Biochemist: Which surface of the target does the binder cover?

Structural biologist: A patch of loops and helices, edged by strands, on a bacterial Peptidase M15A C-terminal domain-containing protein.

Biochemist: The target sequence is: MGDLSKNFNRSEFACKGKNCCGHSAAIHPDLVDALQALRDHIGKPLSITSGFRCNRHNKAVGGAEQSFHTLGMAADVSCPAGVSPEELAVIAEEIPLFCEGGIGVYASWVHLDVRQSGKARWRS

The starting minibinder, 87 residues long, is: GQQQQQAQDELAQALANAPTLEERLKYLIDFFEKQGETETANKFKEALKSPESYGKAGIVFSDLIKDPRTPEWMKELLKNVLAKFGP

The two are predicted to dock like this:
């Protein structure tokens, strides 16, 4: 049992910047709930390659000036063994918070967010 | 009334014209303090303490949007603020 949910610890969402916020993990509980539901649906561990980003780190990695990562509402998830980014995105559509949120498909990961500003879909 | 509508319109224009989240938070803080909603204003003040505290603002936006006591005009303004965000 993790400290945020069955399978997720706060440390997994911490900002990865080296000289910025000291690895703050100000993460939205809806994001954790949605990721836990996704993990339960897939039955395989999910790796969070980017969760919360403070403004300094977000700028350093070339993120949008106003990124849902800076609000703690987004995660970049690397795909579990045997699951492509396209397949992960299809499964994420079954999770209500991601279905109504943002899903972005990249070459080797998927961006997932729990935005309340309207559904968003993209590929990069 | 007419005073309440003017306050709503002024907030909407301020949020639409603000160039940063920081300025939007300051307008929201002022609005909620004038409404006597001190607890809500304080939550936004916590988010302003540093850039790494902006995750707290996301929680406050979400809580307000979900709360059935939040007027629909306010939920729409907050959704419009969130619509400026991306990946």
């Amino acid at each position: 049992m993790g400290d945020l949910s069955k399978n997720f610890n706060r440390s997994e969402f911490a900002c990865k910047g080296k000289n910025c916020c000291g690895h703050s993990a100000a993460i939205h509980p809806d994001l954790v709930d949605a990721l836990q539901a996704l993990r339960d649906h897939i039955g395989k561990p999910l790796s969070i390659t980017s969760g919360f980003r403070c403004n300094r780190h977000n700028k350093a990695v070339g993120g949008a000036e106003q990124s849902f990562h800076t609000l703690g509402m987004a995660a970049d998830v690397s795909c579990p063994a045997g699951v492509s980014p396209e397949e992960l995105a299809v499964i994420a559509e079954e999770i209500p918070l991601f279905c109504e949120g943002g899903i972005g498909v990249y070459a080797s990961w998927v961006h997932l967010d729990v935005r309340q500003s309207g559904k968003a879909r993209w590929r990069s | 009334g007419q005073q309440q509508q003017q306050a709503q319109d002024e907030l909407a224009q301020a949020l639409a014209n603000a160039p940063t989240l920081e300025e939007r938070l300051k307008y929201l803080i002022d609005f909620f303090e004038k409404q006597g909603e001190t607890e809500t204003a304080n939550k936004f003040k916590e988010a302003l303490k540093s850039p790494e505290s902006y995750g707290k603002a996301g929680i406050v936006f979400s809580d307000l949007i979900k709360d059935p006591r939040t007027p629909e005009w306010m939920k729409e303004l907050l959704k419009n603020v969130l619509a400026k965000f991306g990946p």

How do they meet?

Structural biologist: Every structure and outcome here is a computed prediction, with no binding measurement behind it. The binder's fourth helix lies across target His28, Pro29, Asp30 and Gln116. Its fifth helix and tail meet the target stretch from Gln66 to Leu71.

Biochemist: What happens with Gly55Met and Ile59Arg in the binder?

Structural biologist: Predicted binding is reduced, so the starting design remains the incumbent, our best so far. In the fourth helix, Met55 trades glycine's backbone hydrogen bond to target Thr70 for contact with target Ala26 and Leu71. Arg59 keeps isoleucine's target partners, His28 and Pro29, but brings a charge to them. Either substitution could be responsible.

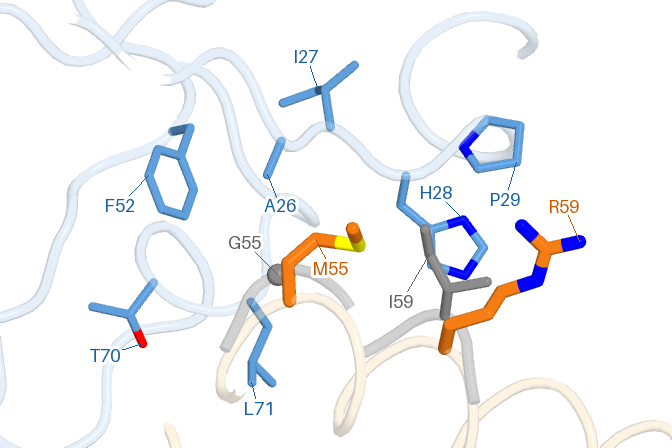
Gly55Met and Ile59Arg near target Ala26, His28 and Leu71, with old side chains gray, new ones orange and target residues blue. The close-ups each come from a single predicted structure, whose polar contacts are dashed; a bond that most other predictions lack is treated as absent in the text.

Biochemist: And Phe85Ile with Gly86Val?

Structural biologist: They are predicted to destabilize the complex greatly. In the incumbent's tail, Phe85 rests against target Gln66, Ser67, Phe68 and Leu71, while Gly86 hydrogen-bonds to the target backbone at Gln66 and Phe68. The variant cannot be placed reliably; perhaps branched side chains disturb that close fit.

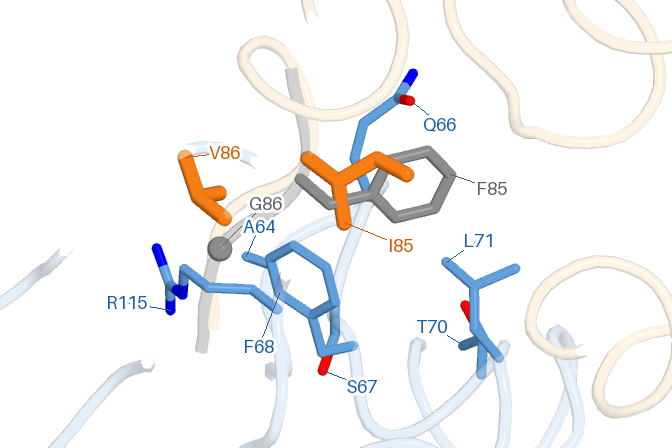
Phe85Ile and Gly86Val beside target Gln66, Phe68 and Leu71.

Biochemist: What about Lys66Ser with Leu82Ala?

Structural biologist: Predicted affinity decreases sharply, and no dependable pose emerges. Serine cannot reproduce Lys66's salt bridge to target Asp30, and alanine lacks the bulk that Leu82, in the fifth helix, sets against target Phe68. Both losses may matter.

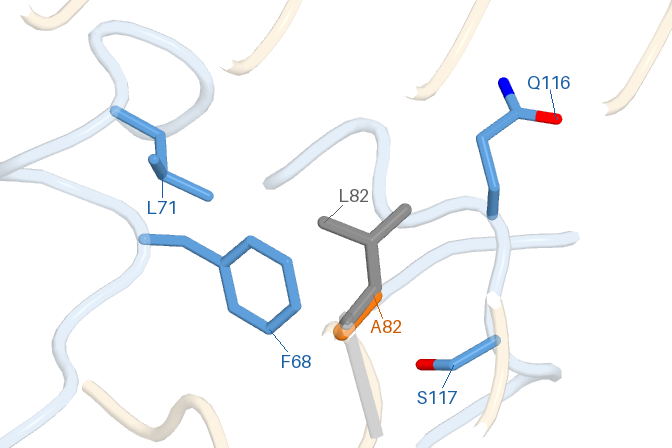
Leu82Ala with target Phe68, Leu71 and Gln116.

Biochemist: How do Ile65Val and Pro87Met fare?

Structural biologist: They are computed to be very unfavorable. Ile65 ordinarily touches target Gln116, and the terminal Pro87 sits against target Trp122 while its backbone bonds to target Ser67. Shortening one and removing the other's ring may loosen these contacts, but the variant's placement is too uncertain to tell.

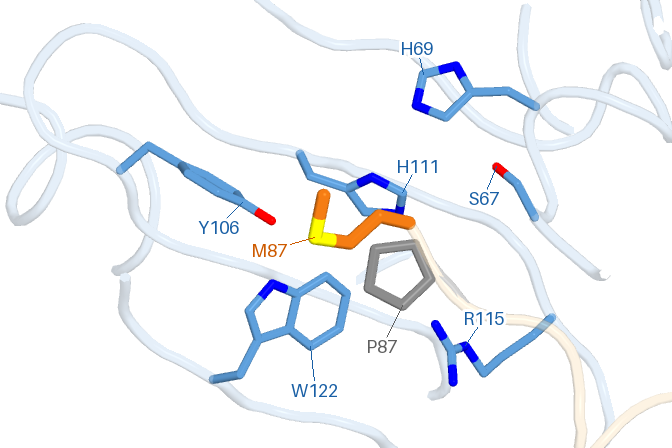
Pro87Met near target Ser67 and Trp122.

Biochemist: The next step pairs Leu21Phe with Leu82Val.

Structural biologist: That is predicted to diminish binding. In the second helix, Leu21 only grazes the target, whereas Phe21 contacts target Leu71 and makes a backbone hydrogen bond to target Gln66. Val82 still meets target Phe68 and adds target Ser117. These gains do not explain the decline.

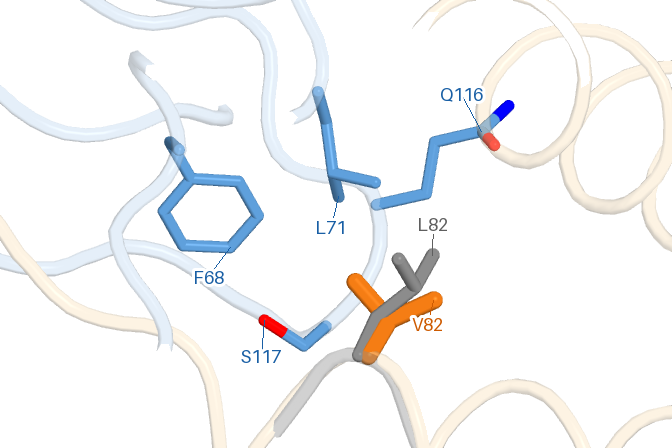
Leu82Val beside target Phe68 and Ser117.

Biochemist: And Ile65Leu with Leu82Ile?

Structural biologist: Predicted binding is greatly reduced. Leu65 retains target Gln116, and Ile82 touches target Phe68 and Ser117. Only the branching changes, so shape may matter, although the contacts show no clear cause.

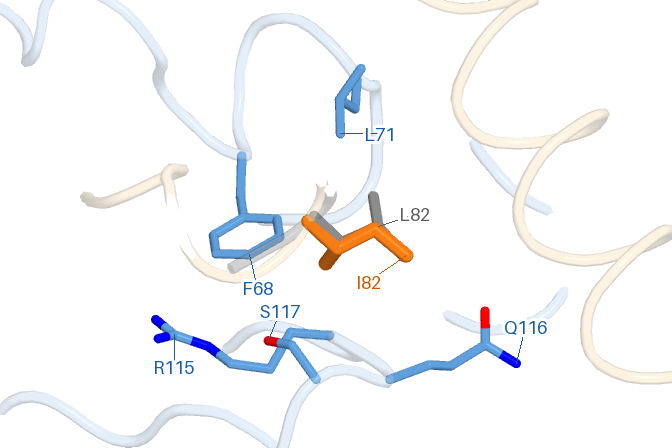
Leu82Ile near target Phe68, Gln116 and Ser117.

Biochemist: What follows from Pro51Gln and Phe85Pro?

Structural biologist: Predicted affinity decreases steeply, with no trustworthy arrangement of the complex. The binder gives up a loop proline that lies against target Asn55, along with the tail's aromatic ring. Proline at 85 might also constrain the backbone beside Gly86.

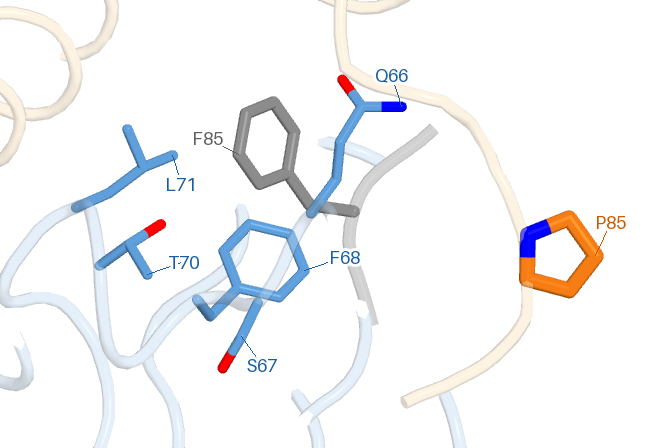
Phe85Pro, laid onto the earlier design's pose, with target Gln66, Phe68 and Leu71.

Biochemist: What about Lys43Arg with Gly55Glu?

Structural biologist: Predicted binding is improved, and this becomes the incumbent. Position 43, in the third helix, has no lasting target contact with either residue. Glu55 exchanges the backbone bond to target Thr70 for packing against target Ala26 and Leu71, presumably through its methylene groups. Met55 reaches those same residues in a losing pair, so that packing alone cannot account for both outcomes.

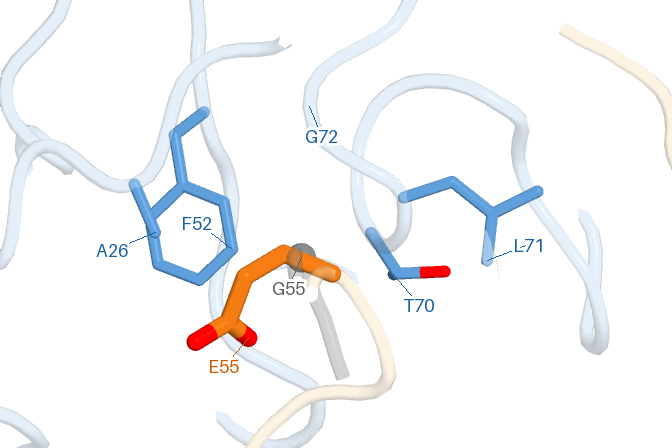
Gly55Glu near target Ala26, Thr70 and Leu71.

Biochemist: From there, what do Glu55Val and Lys79Arg do?

Structural biologist: They are predicted to stabilize the complex, and both are kept. Val55 holds target Ala26 and Leu71 and adds target Ile27 and Phe52, while binder Gly58 gains a backbone hydrogen bond to target His28. Arg79, in the fifth helix, only brushes target Gln116 and Ser117, as lysine does. A compact hydrophobic side chain probably suits the nonpolar patch around 55, though this step does not isolate it.

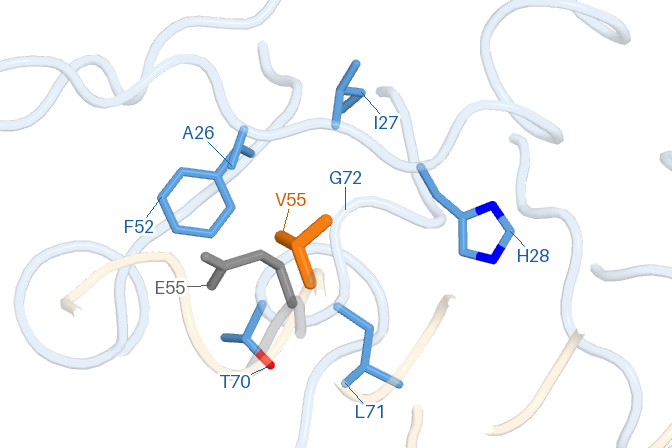
Glu55Val among target Ala26, Ile27, Phe52 and Leu71.

Biochemist: And Lys66Gln with Leu82Met?

Structural biologist: Predicted binding is essentially unchanged, so the incumbent stays. Gln66 replaces the salt bridge to target Asp30 with a hydrogen bond. Leu82 now only skims the target, whereas Met82 settles against target Phe68, Met73 and Arg115 through Ser117. Binder Ser62 loses its bond to target Gln116, so gains and losses may cancel.

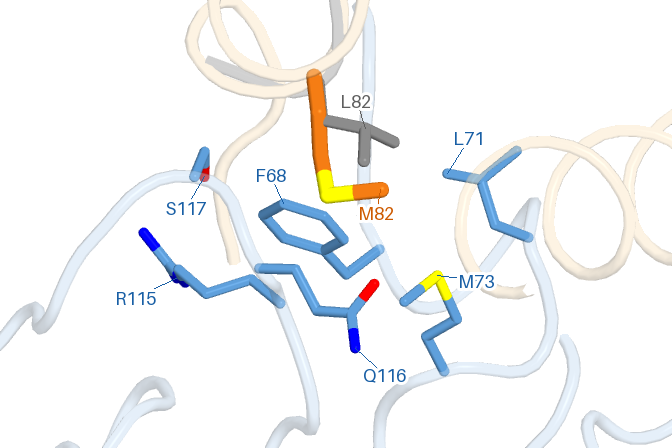
Leu82Met beside target Phe68, Met73 and Arg115.

Biochemist: What comes of Lys56Leu and Ser62Thr?

Structural biologist: This pair is predicted to boost binding and joins the incumbent. Ser62 hydrogen-bonds to target His28 and Gln116; Thr62 keeps the first bond and packs against both residues, plausibly helped by its extra methyl group. Leu56, like the lysine it replaces, makes no persistent target contact, but could contribute through the fourth helix itself.

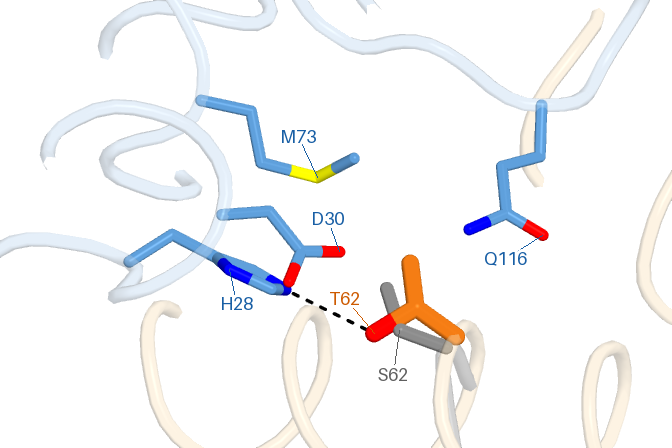
Ser62Thr with target His28 and Gln116.

Biochemist: How about Leu21Glu with Leu82Gln?

Structural biologist: The step is computed to be unfavorable. Both leucines touch the target lightly, while Glu21 hydrogen-bonds to target Gln66, and Gln82 to target Gln116 and Ser117. Perhaps those bonds fail to repay the cost of stripping water from polar groups.

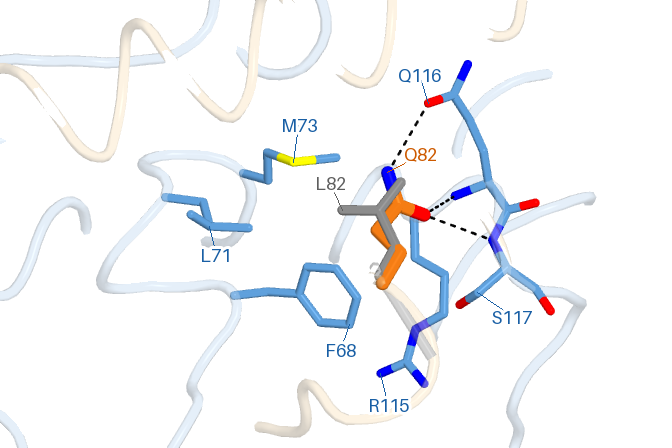
Leu82Gln near target Phe68, Gln116 and Ser117.

Biochemist: And Val55Ile with Arg79Asn?

Structural biologist: Predicted affinity decreases markedly. Ile55 gains target His28 but loses target Phe52, and binder Gly58 no longer bonds to that histidine. Asn79 makes closer contact with target Ser117. The larger isoleucine may displace the helix, although Asn79 could share the blame.

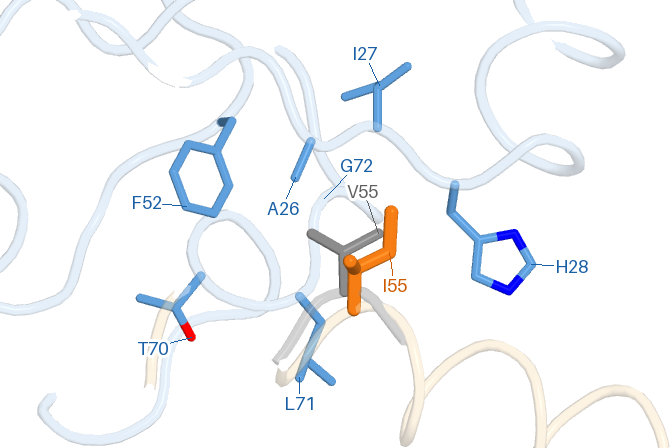
Val55Ile among target Ile27, His28 and Phe52.

Biochemist: What do Glu52Arg and Ile65Tyr do?

Structural biologist: They are predicted to destabilize the complex. Binder Glu52 lies against target Phe52, which arginine scarcely reaches, while Tyr65 preserves the contact with target Gln116. Lost packing, reversed charge or the bulkier ring could each contribute.

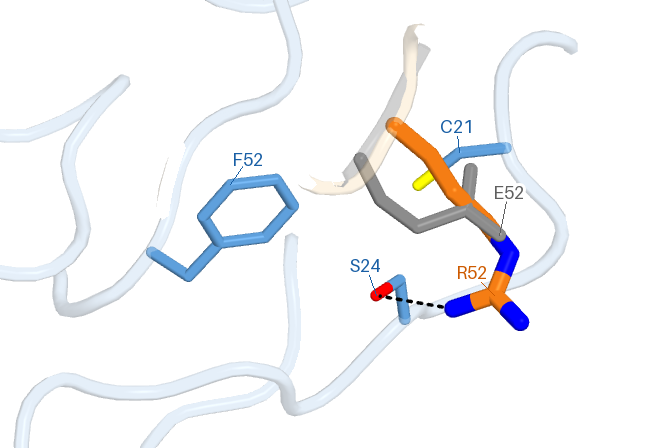
Glu52Arg near target Cys21, Ser24 and Phe52.

Biochemist: What about Tyr54Lys with Phe85Lys?

Structural biologist: Predicted binding is strongly reduced. Where Tyr54 leans on target Asn55, Lys54 hydrogen-bonds to it and to target Thr70. Lys85 abandons the phenylalanine's site for the backbone of target Ser117, and binder Arg24 and Gly86 both lose their bonds to target Gln66. This suggests that the ring helps seat the tail.

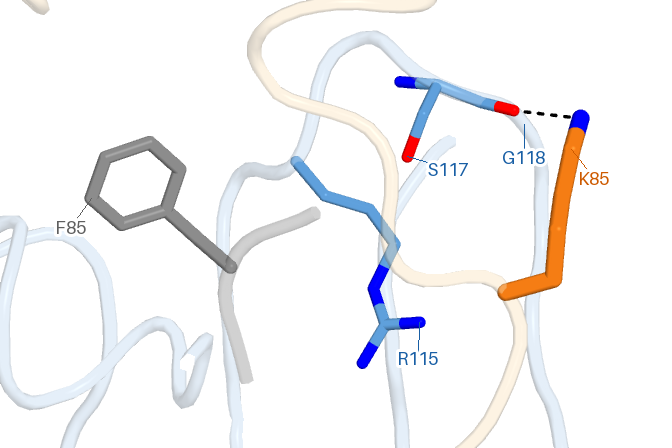
Phe85Lys, with the old binder laid onto the new pose, near target Arg115 and Ser117.

Biochemist: And Phe85Tyr with Gly86Tyr?

Structural biologist: They are predicted to diminish binding greatly. Tyr85 retains only target Gln66, while Tyr86 takes over the phenylalanine's site without glycine's backbone bonds. Filling that site with a ring is apparently not enough.

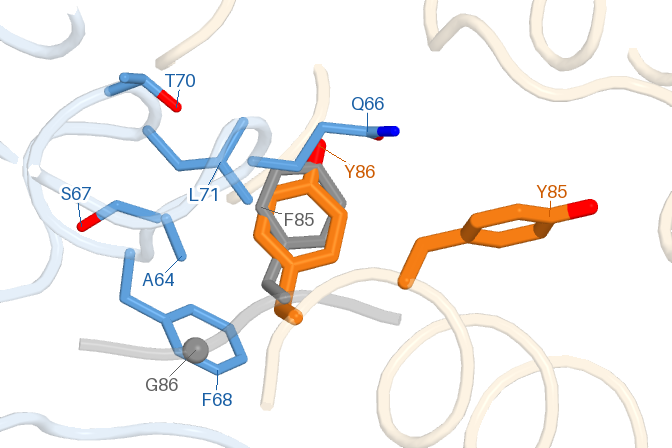
Phe85Tyr and Gly86Tyr beside target Gln66, Ser67, Phe68 and Leu71.

Biochemist: How do Ser50Gly and Lys66Arg fare?

Structural biologist: Predicted affinity stays about level, and neither is kept. Loop position 50 has no stable target contact either way. Arg66 preserves the salt bridge to target Asp30, as expected of another cation, and binder Thr62 gains a bond to target Gln116 without evident benefit.

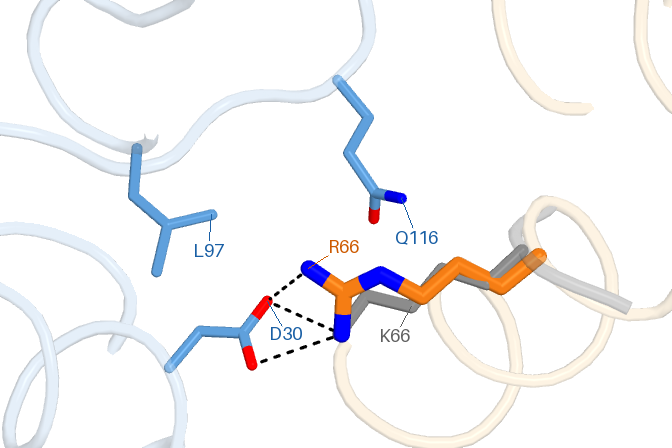
Lys66Arg with target Asp30 and Gln116.

Biochemist: Which design is best overall?

Structural biologist: The one carrying Lys43Arg, Gly55Val, Lys56Leu, Ser62Thr and Lys79Arg. Its predicted binding is greatly improved over the start, and its interface is modelled with confidence.

Its sequence is: GQQQQQAQDELAQALANAPTLEERLKYLIDFFEKQGETETANRFKEALKSPESYVLAGIVFTDLIKDPRTPEWMKELLRNVLAKFGP

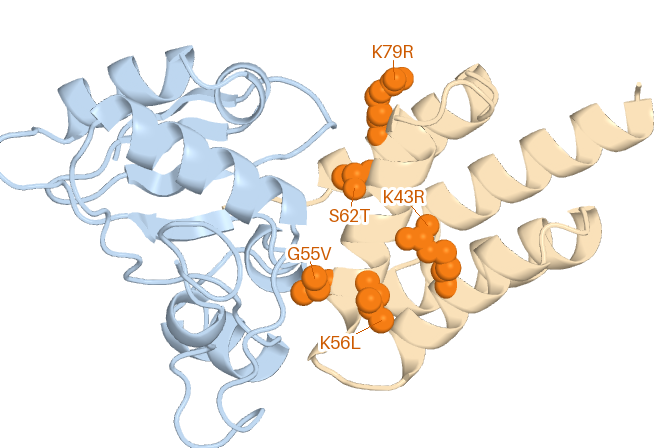
The final complex, with the target pale blue, the binder pale orange and side chains that differ from the start as orange spheres.

Biochemist: So what does this target want from a binder?

Structural biologist: Along the fourth helix, the predictions favor compact, hydrophobic Val55 against target Ala26, Ile27, Phe52 and Leu71, with Thr62 and the Gly58 backbone bonding to target His28. Binder Ile59 and Ile65 supply nonpolar packing, and position 66 suits a cation or hydrogen-bond donor facing target Asp30. In the tail, they favor Phe85 against target Phe68 and Leu71, Gly86 pairing with the target backbone, and Pro87 against target Trp122.

Because the substitutions come in pairs, individual preferences remain inferences. Still, the predictions argue against altering that tail, replacing Val55 with isoleucine, shrinking Leu82, or trading leucines for polar residues merely to add hydrogen bonds.